Recognition of a DUF4871 domain-containing protein by a minibinder

The binder covers a stretch of beta strands on a DUF4871 domain-containing protein from Bacillaceae, together with neighbouring loops rich in glycine and asparagine. This surface mixes nonpolar side chains with polar groups available for hydrogen bonding. Nothing here is measured: every structure and every effect on binding is a computed prediction.

Target sequence: MSGCFSEETKDEKAQFVMQNDDSPSYVSEADLKNIDWEKTVTKIGTNGNNDIFGNPNKVGYVGPDLHAKKIDKWLWHFFGKAEGKLTVVAYHQETSMKKPLLTSGYTRDFSGGAMNGADATMPSNVSLPSSGKWALLVYIDEQLFDTLVISVKNKVTE

Starting binder, 65 residues: MKYYLSIVPGKDKNGNKYYMVFVDVEKNGEADAVFSYDPEKKELKLLANYKPYDDFPEVVLEKLQ

This is the structural model for those sequences.
């Protein structure tokens, strides 16, 4: 976000922490309040020989556990949707920060790639900035479709 | 014709190693297919396919060798 950064001179000191809520307007307080922080993702099936983690009959992914600030790749699996506009808003339990999970931004279209009972799949690069529990609010076409709770591991150090 | 591969290592819950292989033919940053590779059995399994390329399995195996 660069709205406050129009001049590089002394006029803009970025000393204060900017809590810029650039998340989509349809993320409601009810969506945040309804998060079940104890219901973390589980294995819900397989694709090939790989485990799919998520919630049954809604959304799952194949991919590694995440570490803070590390970019990884996930293959999303959608059940009951063959295409759509995917938005993933990651909500951090400890800090209440909202972040895009996808490195490309909050929203990306998906279609095709149906496999193993999933009606669609979508590859993505994913990253989150800090460890701990995050709720992934998964919207399809601006409607809350599923909420996944994951634990992000500490940043890997040398 | 060139194939751009992104290879992501992982382990399943039993500790068995696998690799996800994302194939990008057009170099547009979007995968055209995704495979799982079992390095012990040297076996590919298709996880997702967004374009009908018949030679993906051979090309992917060649690059992993």
């Amino acid at each position: 976000m660069s709205g406050c950064f129009s001049e590089e001179t002394k006029d803009e000191k970025a000393q204060f922490v900017m809590q810029n809520d650039d998340s989509p307007s349809y993320v409601s307080e009810a969506d945040l309040k309804n998060i079940d922080w104890e219901k973390t993702v589980t294995k819900i099936g397989t694709n090939g020989n790989n485990d799919i983690f998520g919630n049954p009959n809604k959304v799952g992914y194949v991919g590694p556990d995440l570490h803070a600030k590390k970019i990884d790749k996930w293959l999303w699996h959608f059940f009951g949707k063959a295409e759509g506009k995917l938005t993933v808003v990651a909500y951090h339990q400890e800090t209440s920060m909202k972040k895009p999970l996808l490195t490309s931004g909050y929203t990306r279209d998906f279609s095709g790639g149906a496999m193993n009972g999933a009606d669609a799949t979508m590859p993505s690069n994913v990253s989150l900035p800090s460890s701990g529990k995050w709720a992934l609010l998964v919207y399809i076409d601006e409607q809350l479709f599923d909420t996944l709770v994951i634990s992000v591991k500490n940043k890997v150090t040398e | 014709m060139k194939y751009y591969l992104s290879i992501v290592p992982g382990k399943d819950k039993n500790g068995n190693k696998y690799y996800m292989v994302f194939v990008d033919v057009e170099k547009n940053g979007e995968a055209d297919a995704v495979f799982s590779y079992d390095p012990e059995k040297k076996e590919l399994k298709l996880l997702a396919n967004y374009k009908p390329y018949d030679d993906f399995p051979e090309v992917v195996l060649e690059k992993l060798q």

The binder presents four strands. Its V34, L47 and A48 gather around target L75, while its S6, V8, M20 and F22 cover target V62, P64, K73 and P123. Binder S36 and K45 meet the target segment from G48 to N50, and binder Y50 lies against target G112, G113, T121 and P123. Each candidate is made from the best design so far and judged against it.

1. The candidate carries G to I at position 10. Predicted verdict: a greatly improved binder. Glycine, in the first strand, has no steady contact with the target, whereas isoleucine rests on target G63. A target glycine leaves its backbone accessible, and the branched nonpolar side chain probably fills the space above it. The substitution is carried forward.

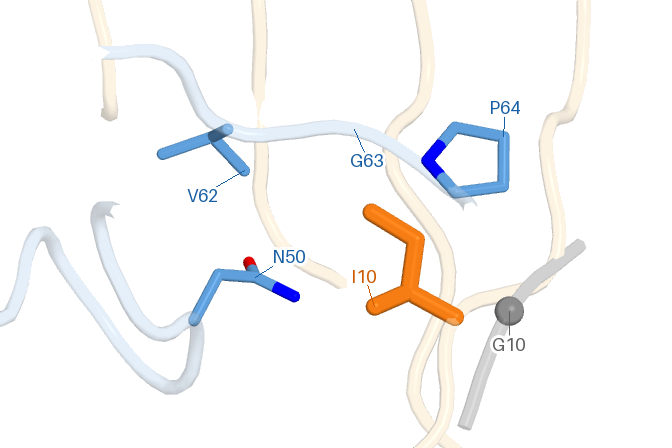
G to I at binder position 10, with the old side chain in gray, the new one in orange, and target N50, V62, G63 and P64 in blue. These views use one predicted model apiece and draw its polar contacts as dashes; the description keeps to bonds found in a majority of the models.

2. If the binder undergoes M to P at position 20 and K to P at position 45, its complex is predicted to form far less readily. M20, in the second strand, ordinarily touches target V62, and K45, in the fourth, meets target G48 and N49. The candidate cannot be placed reliably on the target. Proline lacks a backbone amide hydrogen and may disrupt either strand. Neither substitution is kept.

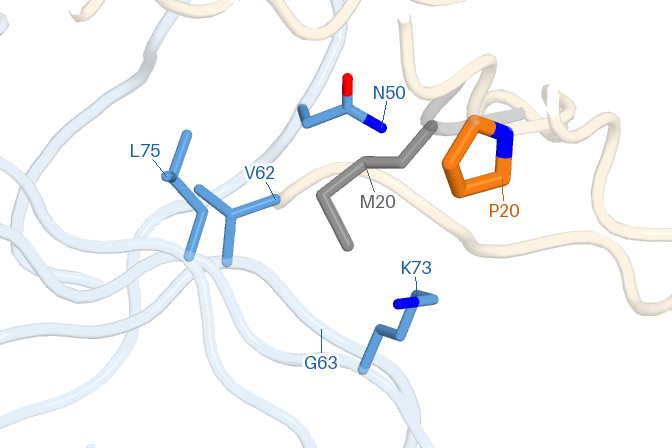
M to P at position 20, laid onto the earlier design's pose, near target V62, G63, K73 and L75.

3. K to I at position 45 leaves predicted binding essentially unchanged. Isoleucine keeps the contact with target G48 but gives up lysine's packing and hydrogen bond with target N49. That bond seems to be worth little, as is common where water competes for polar groups. K45 stays.

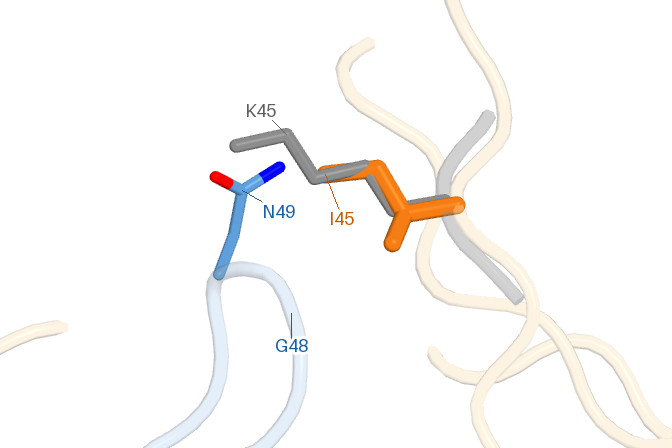
K to I at position 45, beside target G48 and N49.

4. The candidate carries Y to H at position 18 and L to K at position 46. Predicted verdict: a severely impaired binder. Position 18, in the second strand, still touches target N49, and position 46, in the fourth, still touches target M115, but binder K45 loses its hold on target G48 and N49. A charged lysine may suit the methionine poorly, or histidine may be an inadequate replacement for the larger ring. Both are discarded.

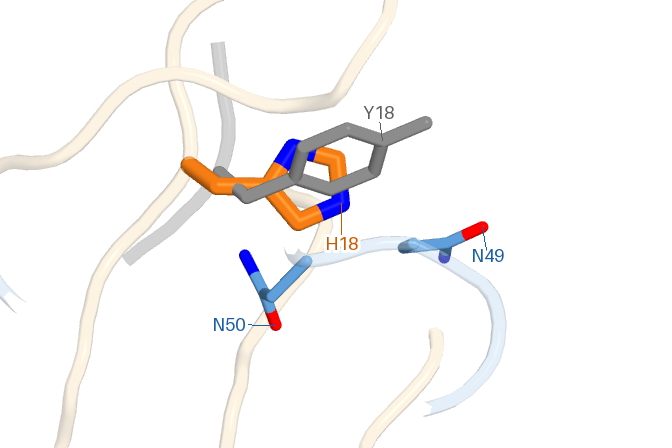
Y to H at position 18, beside target N49 and N50.

5. With S to Y at position 36 and Y to M at position 50, the complex is expected to form much less readily. In the best design so far, S36 in the third strand hydrogen bonds to target N49 and N50, and the loop residue Y50 spreads over target G112, G113, T121 and P123. No dependable arrangement emerges for the candidate. Crowding at 36 and loss of the flat ring at 50 are both plausible causes, and the pair is dropped.

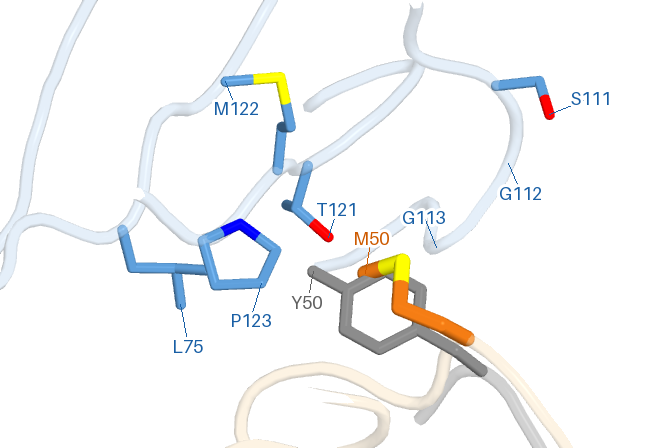
Y to M at position 50, with target G112, G113, T121 and P123.

6. F to Q at position 22, together with S to I at position 36, greatly weakens predicted binding. The second strand loses an aromatic ring that lies against target K73 and P123, and the third loses a hydroxyl that faces target N49 and N50. Either exchange could mismatch its surroundings, but the modelled placement is too uncertain to show how. Neither is retained.

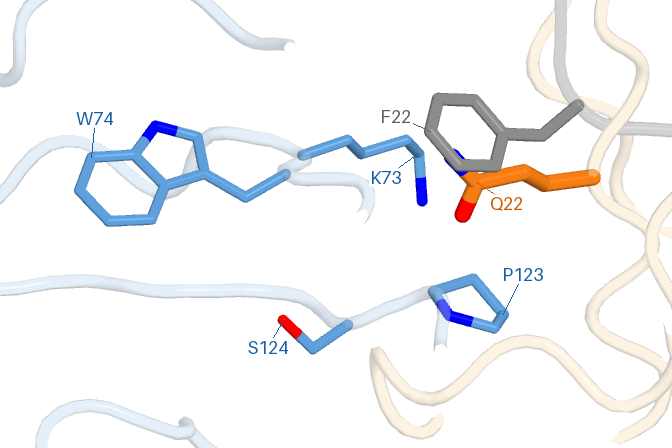
F to Q at position 22, with target K73, W74, P123 and S124.

7. The candidate carries D to E at position 38 and Y to F at position 50. Predicted verdict: an impaired binder. Either acid at 38, in the third strand, only grazes target N49. Phenylalanine preserves the packing of tyrosine but lacks its hydrogen bond to target T121. This pair alone cannot show which substitution is responsible, and both are set aside.

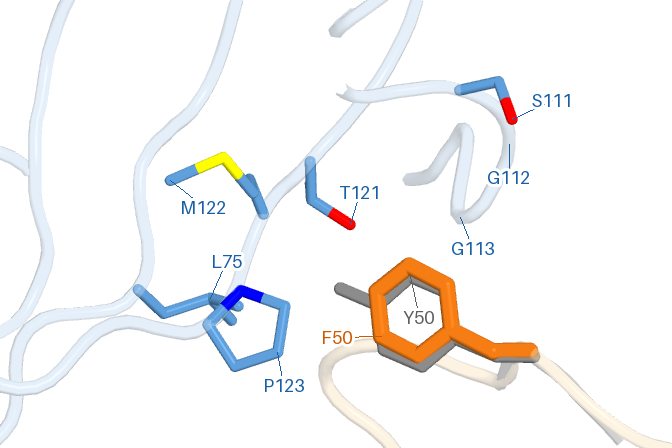
Y to F at position 50, with target G112, G113, T121 and P123.

8. If the first strand takes S to Q at position 6 and I to Q at position 10, the complex is predicted to form far less readily. Q6 adds a hydrogen bond to target K73, Q10 touches target P64 instead of G63, and binder K45 loses its hydrogen bond to target N49. Giving up the useful isoleucine is a likely cost, although Q6 may also contribute. S6 and I10 remain.

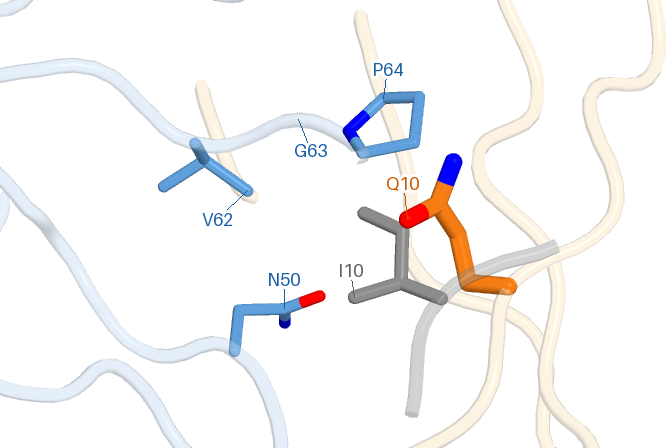
I to Q at position 10, near target V62, G63 and P64.

9. L to S at position 47, combined with A to Y at position 48, sharply weakens modelled binding. Both original residues, in the fourth strand, press on target L75, and L47 also meets target N47 through packing and a backbone hydrogen bond. The candidate finds no convincing position. Serine may leave a nonpolar gap, and tyrosine may be too large for the space alanine occupies. Both are rejected.

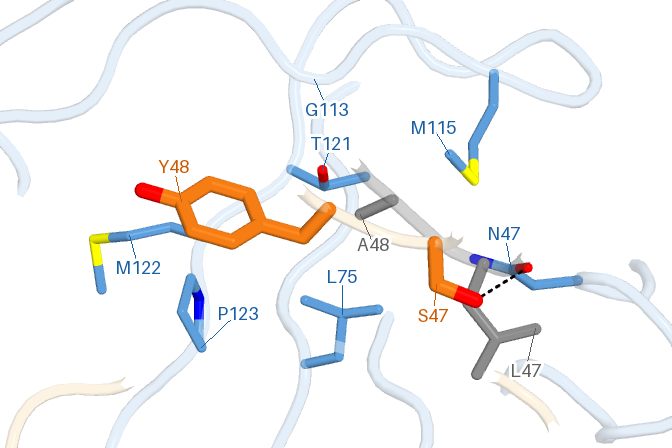
L to S at position 47 and A to Y at position 48, with target N47, L75, M115 and T121.

10. The candidate carries D to N at position 12 and N to V at position 49. Predicted verdict: an improved binder. D12, in the first strand, hardly reaches target D51, whereas N12 lies against it and hydrogen bonds to the backbone of target N49 and D51. The amide supplies a donor and may relieve repulsion between two acids. Binder position 49 only skims target G113 before and after, so the contacts point toward N12 without isolating its effect. Both substitutions are carried forward.

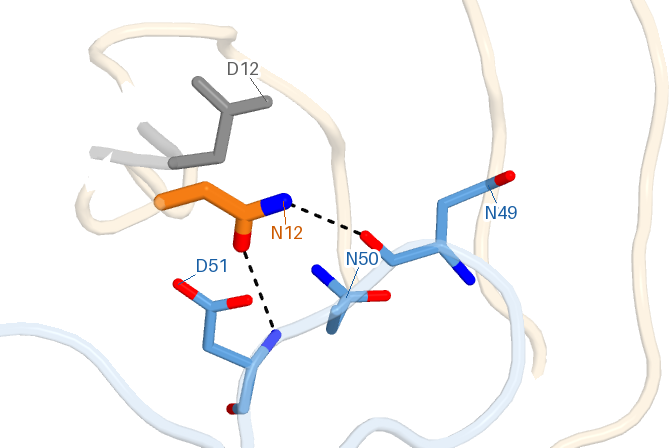
D to N at position 12, beside target N49, N50 and D51.

11. With A to Q at position 48 and Y to F at position 50, the complex is expected to form much less readily. In the best design so far, A48 sits just within reach of target L75, G113 and T121. A longer polar side chain may not fit there, and phenylalanine cannot offer a hydroxyl to target T121. The candidate's own contacts cannot be assigned with confidence, and it is dropped.

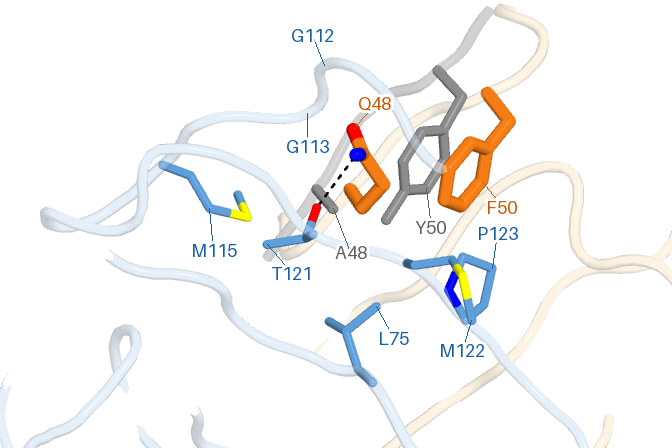
A to Q at position 48 and Y to F at position 50, with target L75, G113, T121 and P123.

12. K to S at position 13, alongside K to I at position 45, leaves computed binding about the same. Serine, in a loop, keeps the backbone hydrogen bond to target D51 and adds another bond to that residue. Meanwhile I45 touches only target G48, and binder S36 loses a hydrogen bond to target N49. These changes may cancel, or each may be minor. Neither substitution is adopted.

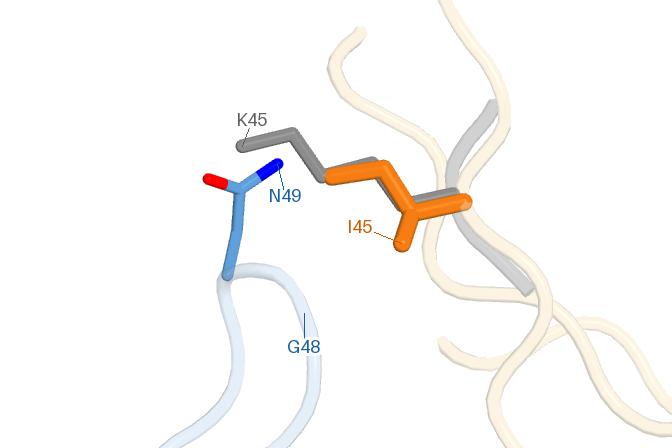
K to I at position 45, next to target G48 and N49.

13. The candidate carries Y to F at position 50 alone. Predicted verdict: a roughly equivalent binder. The ring still covers target G112, G113, T121 and P123 without the hydrogen bond to T121, so packing appears to matter more than the hydroxyl. By inference, the large loss in candidate 11 depends on glutamine at 48. Y50 stays.

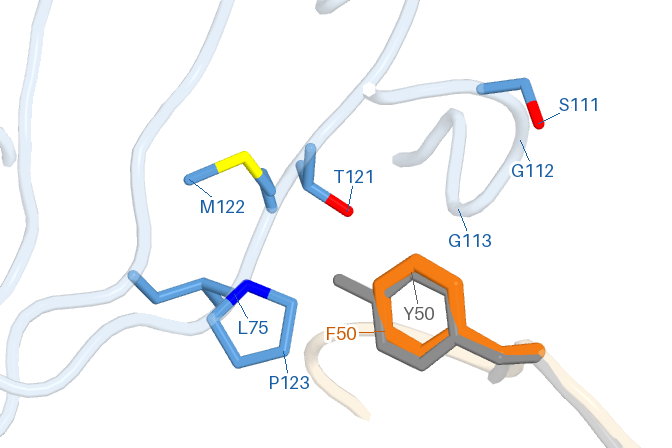
Y to F at position 50, among target G112, G113, T121 and P123.

14. If the binder undergoes only D to E at position 38, its complex is predicted to form less readily. The residue still just brushes target N49, but binder S36 loses its hydrogen bonds to that asparagine, and binder N12 no longer packs against target D51. The longer acid seems to disturb the nearby polar network, and it probably accounts for candidate 7 as well. D38 is retained.

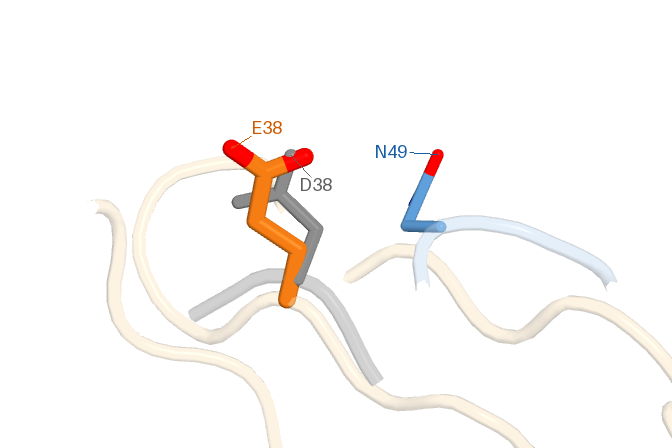
D to E at position 38, beside target N49.

15. L to P at position 46, together with Y to H at position 53, strengthens predicted binding. Proline touches target M115 as leucine does, loop position 53 has no lasting target contact in either form, and binder A31 loses its contact with target P123. These contacts do not explain the gain, and neither substitution can be credited alone. Both are carried forward.

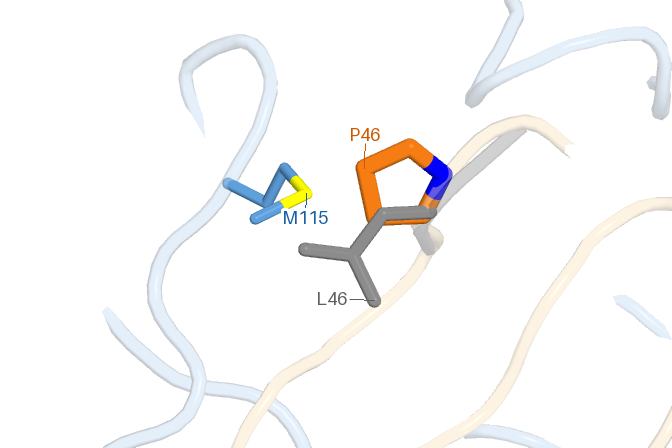
L to P at position 46, beside target M115.

16. The candidate carries D to H at position 38. Predicted verdict: a roughly equivalent binder. Histidine settles against target N49 and binder I10 gains a contact with target V62, while binder K45 lets go of target N49. The exchange appears balanced. It suggests that position 38 needs no negative charge and that bulk alone does not explain the cost of glutamate. D38 stays.

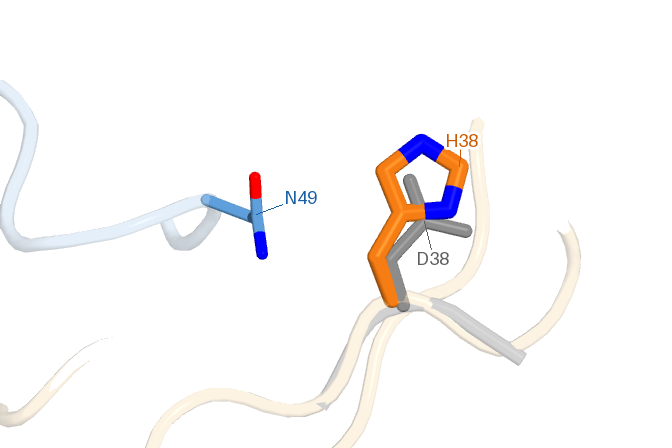
D to H at position 38, beside target N49.

17. With V to M at position 8 and A to I at position 48, the complex is expected to form far less readily. V8, in the first strand, ordinarily fits against target P64 and K73, and A48 against target L75. Both replacements are nonpolar but larger, so crowding at either site is plausible, though there is no trustworthy bound structure to confirm it. Neither is kept.

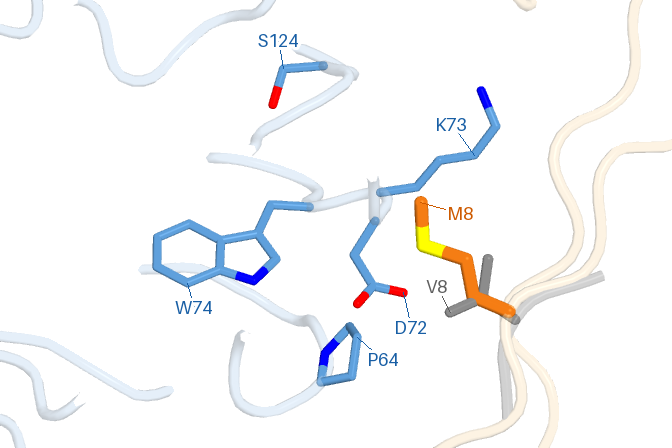
V to M at position 8, laid onto the earlier design's pose, near target P64, D72, K73 and W74.

The best design overall is candidate 15, which has a confidently modelled interface and is predicted to bind far better than the starting binder. It carries G to I at position 10, D to N at 12, L to P at 46, N to V at 49 and Y to H at 53.

Final binder: MKYYLSIVPIKNKNGNKYYMVFVDVEKNGEADAVFSYDPEKKELKPLAVYKPHDDFPEVVLEKLQ

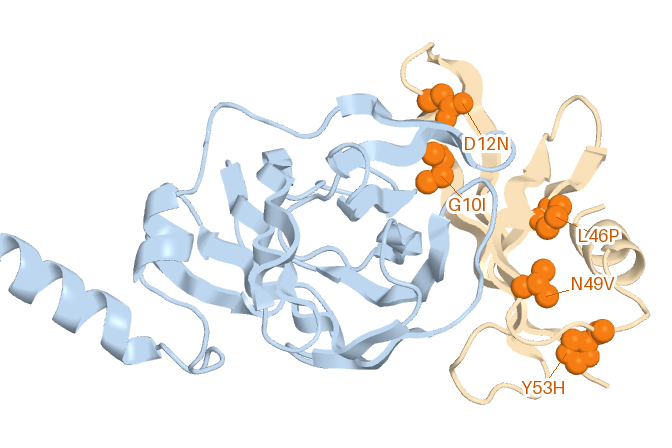
The whole final complex, with the target in pale blue, the binder in pale orange and the side chains that differ from the start as orange spheres.

Against this target, the predictions favor a closely fitted nonpolar face. Binder V34, L47 and a small A48 surround target L75, while binder V8, M20 and F22 cover target V62, P64, K73 and P123. The clearest single gain comes from a branched nonpolar residue at binder position 10, over target G63 and P64. Position 50 is well served by an aromatic ring, with or without a hydroxyl, and position 46 by leucine or proline against target M115.

Along the polar edge, the favored design places compact, neutral hydrogen bonding groups, binder N12 and S36, against target N49 to D51. It also has a salt bridge from binder E30 to target R108, whose value is untested. Binder positions 13 and 45 tolerate some change, and 38 accepts aspartate or histidine.

The predictions argue against glutamate at 38 and enlargement at 48, although the latter is seen only in paired substitutions. With the same caution, they disfavor bulky residues at 36, polar replacements at 10, 22 and 47, and the combination of prolines at 20 and 45.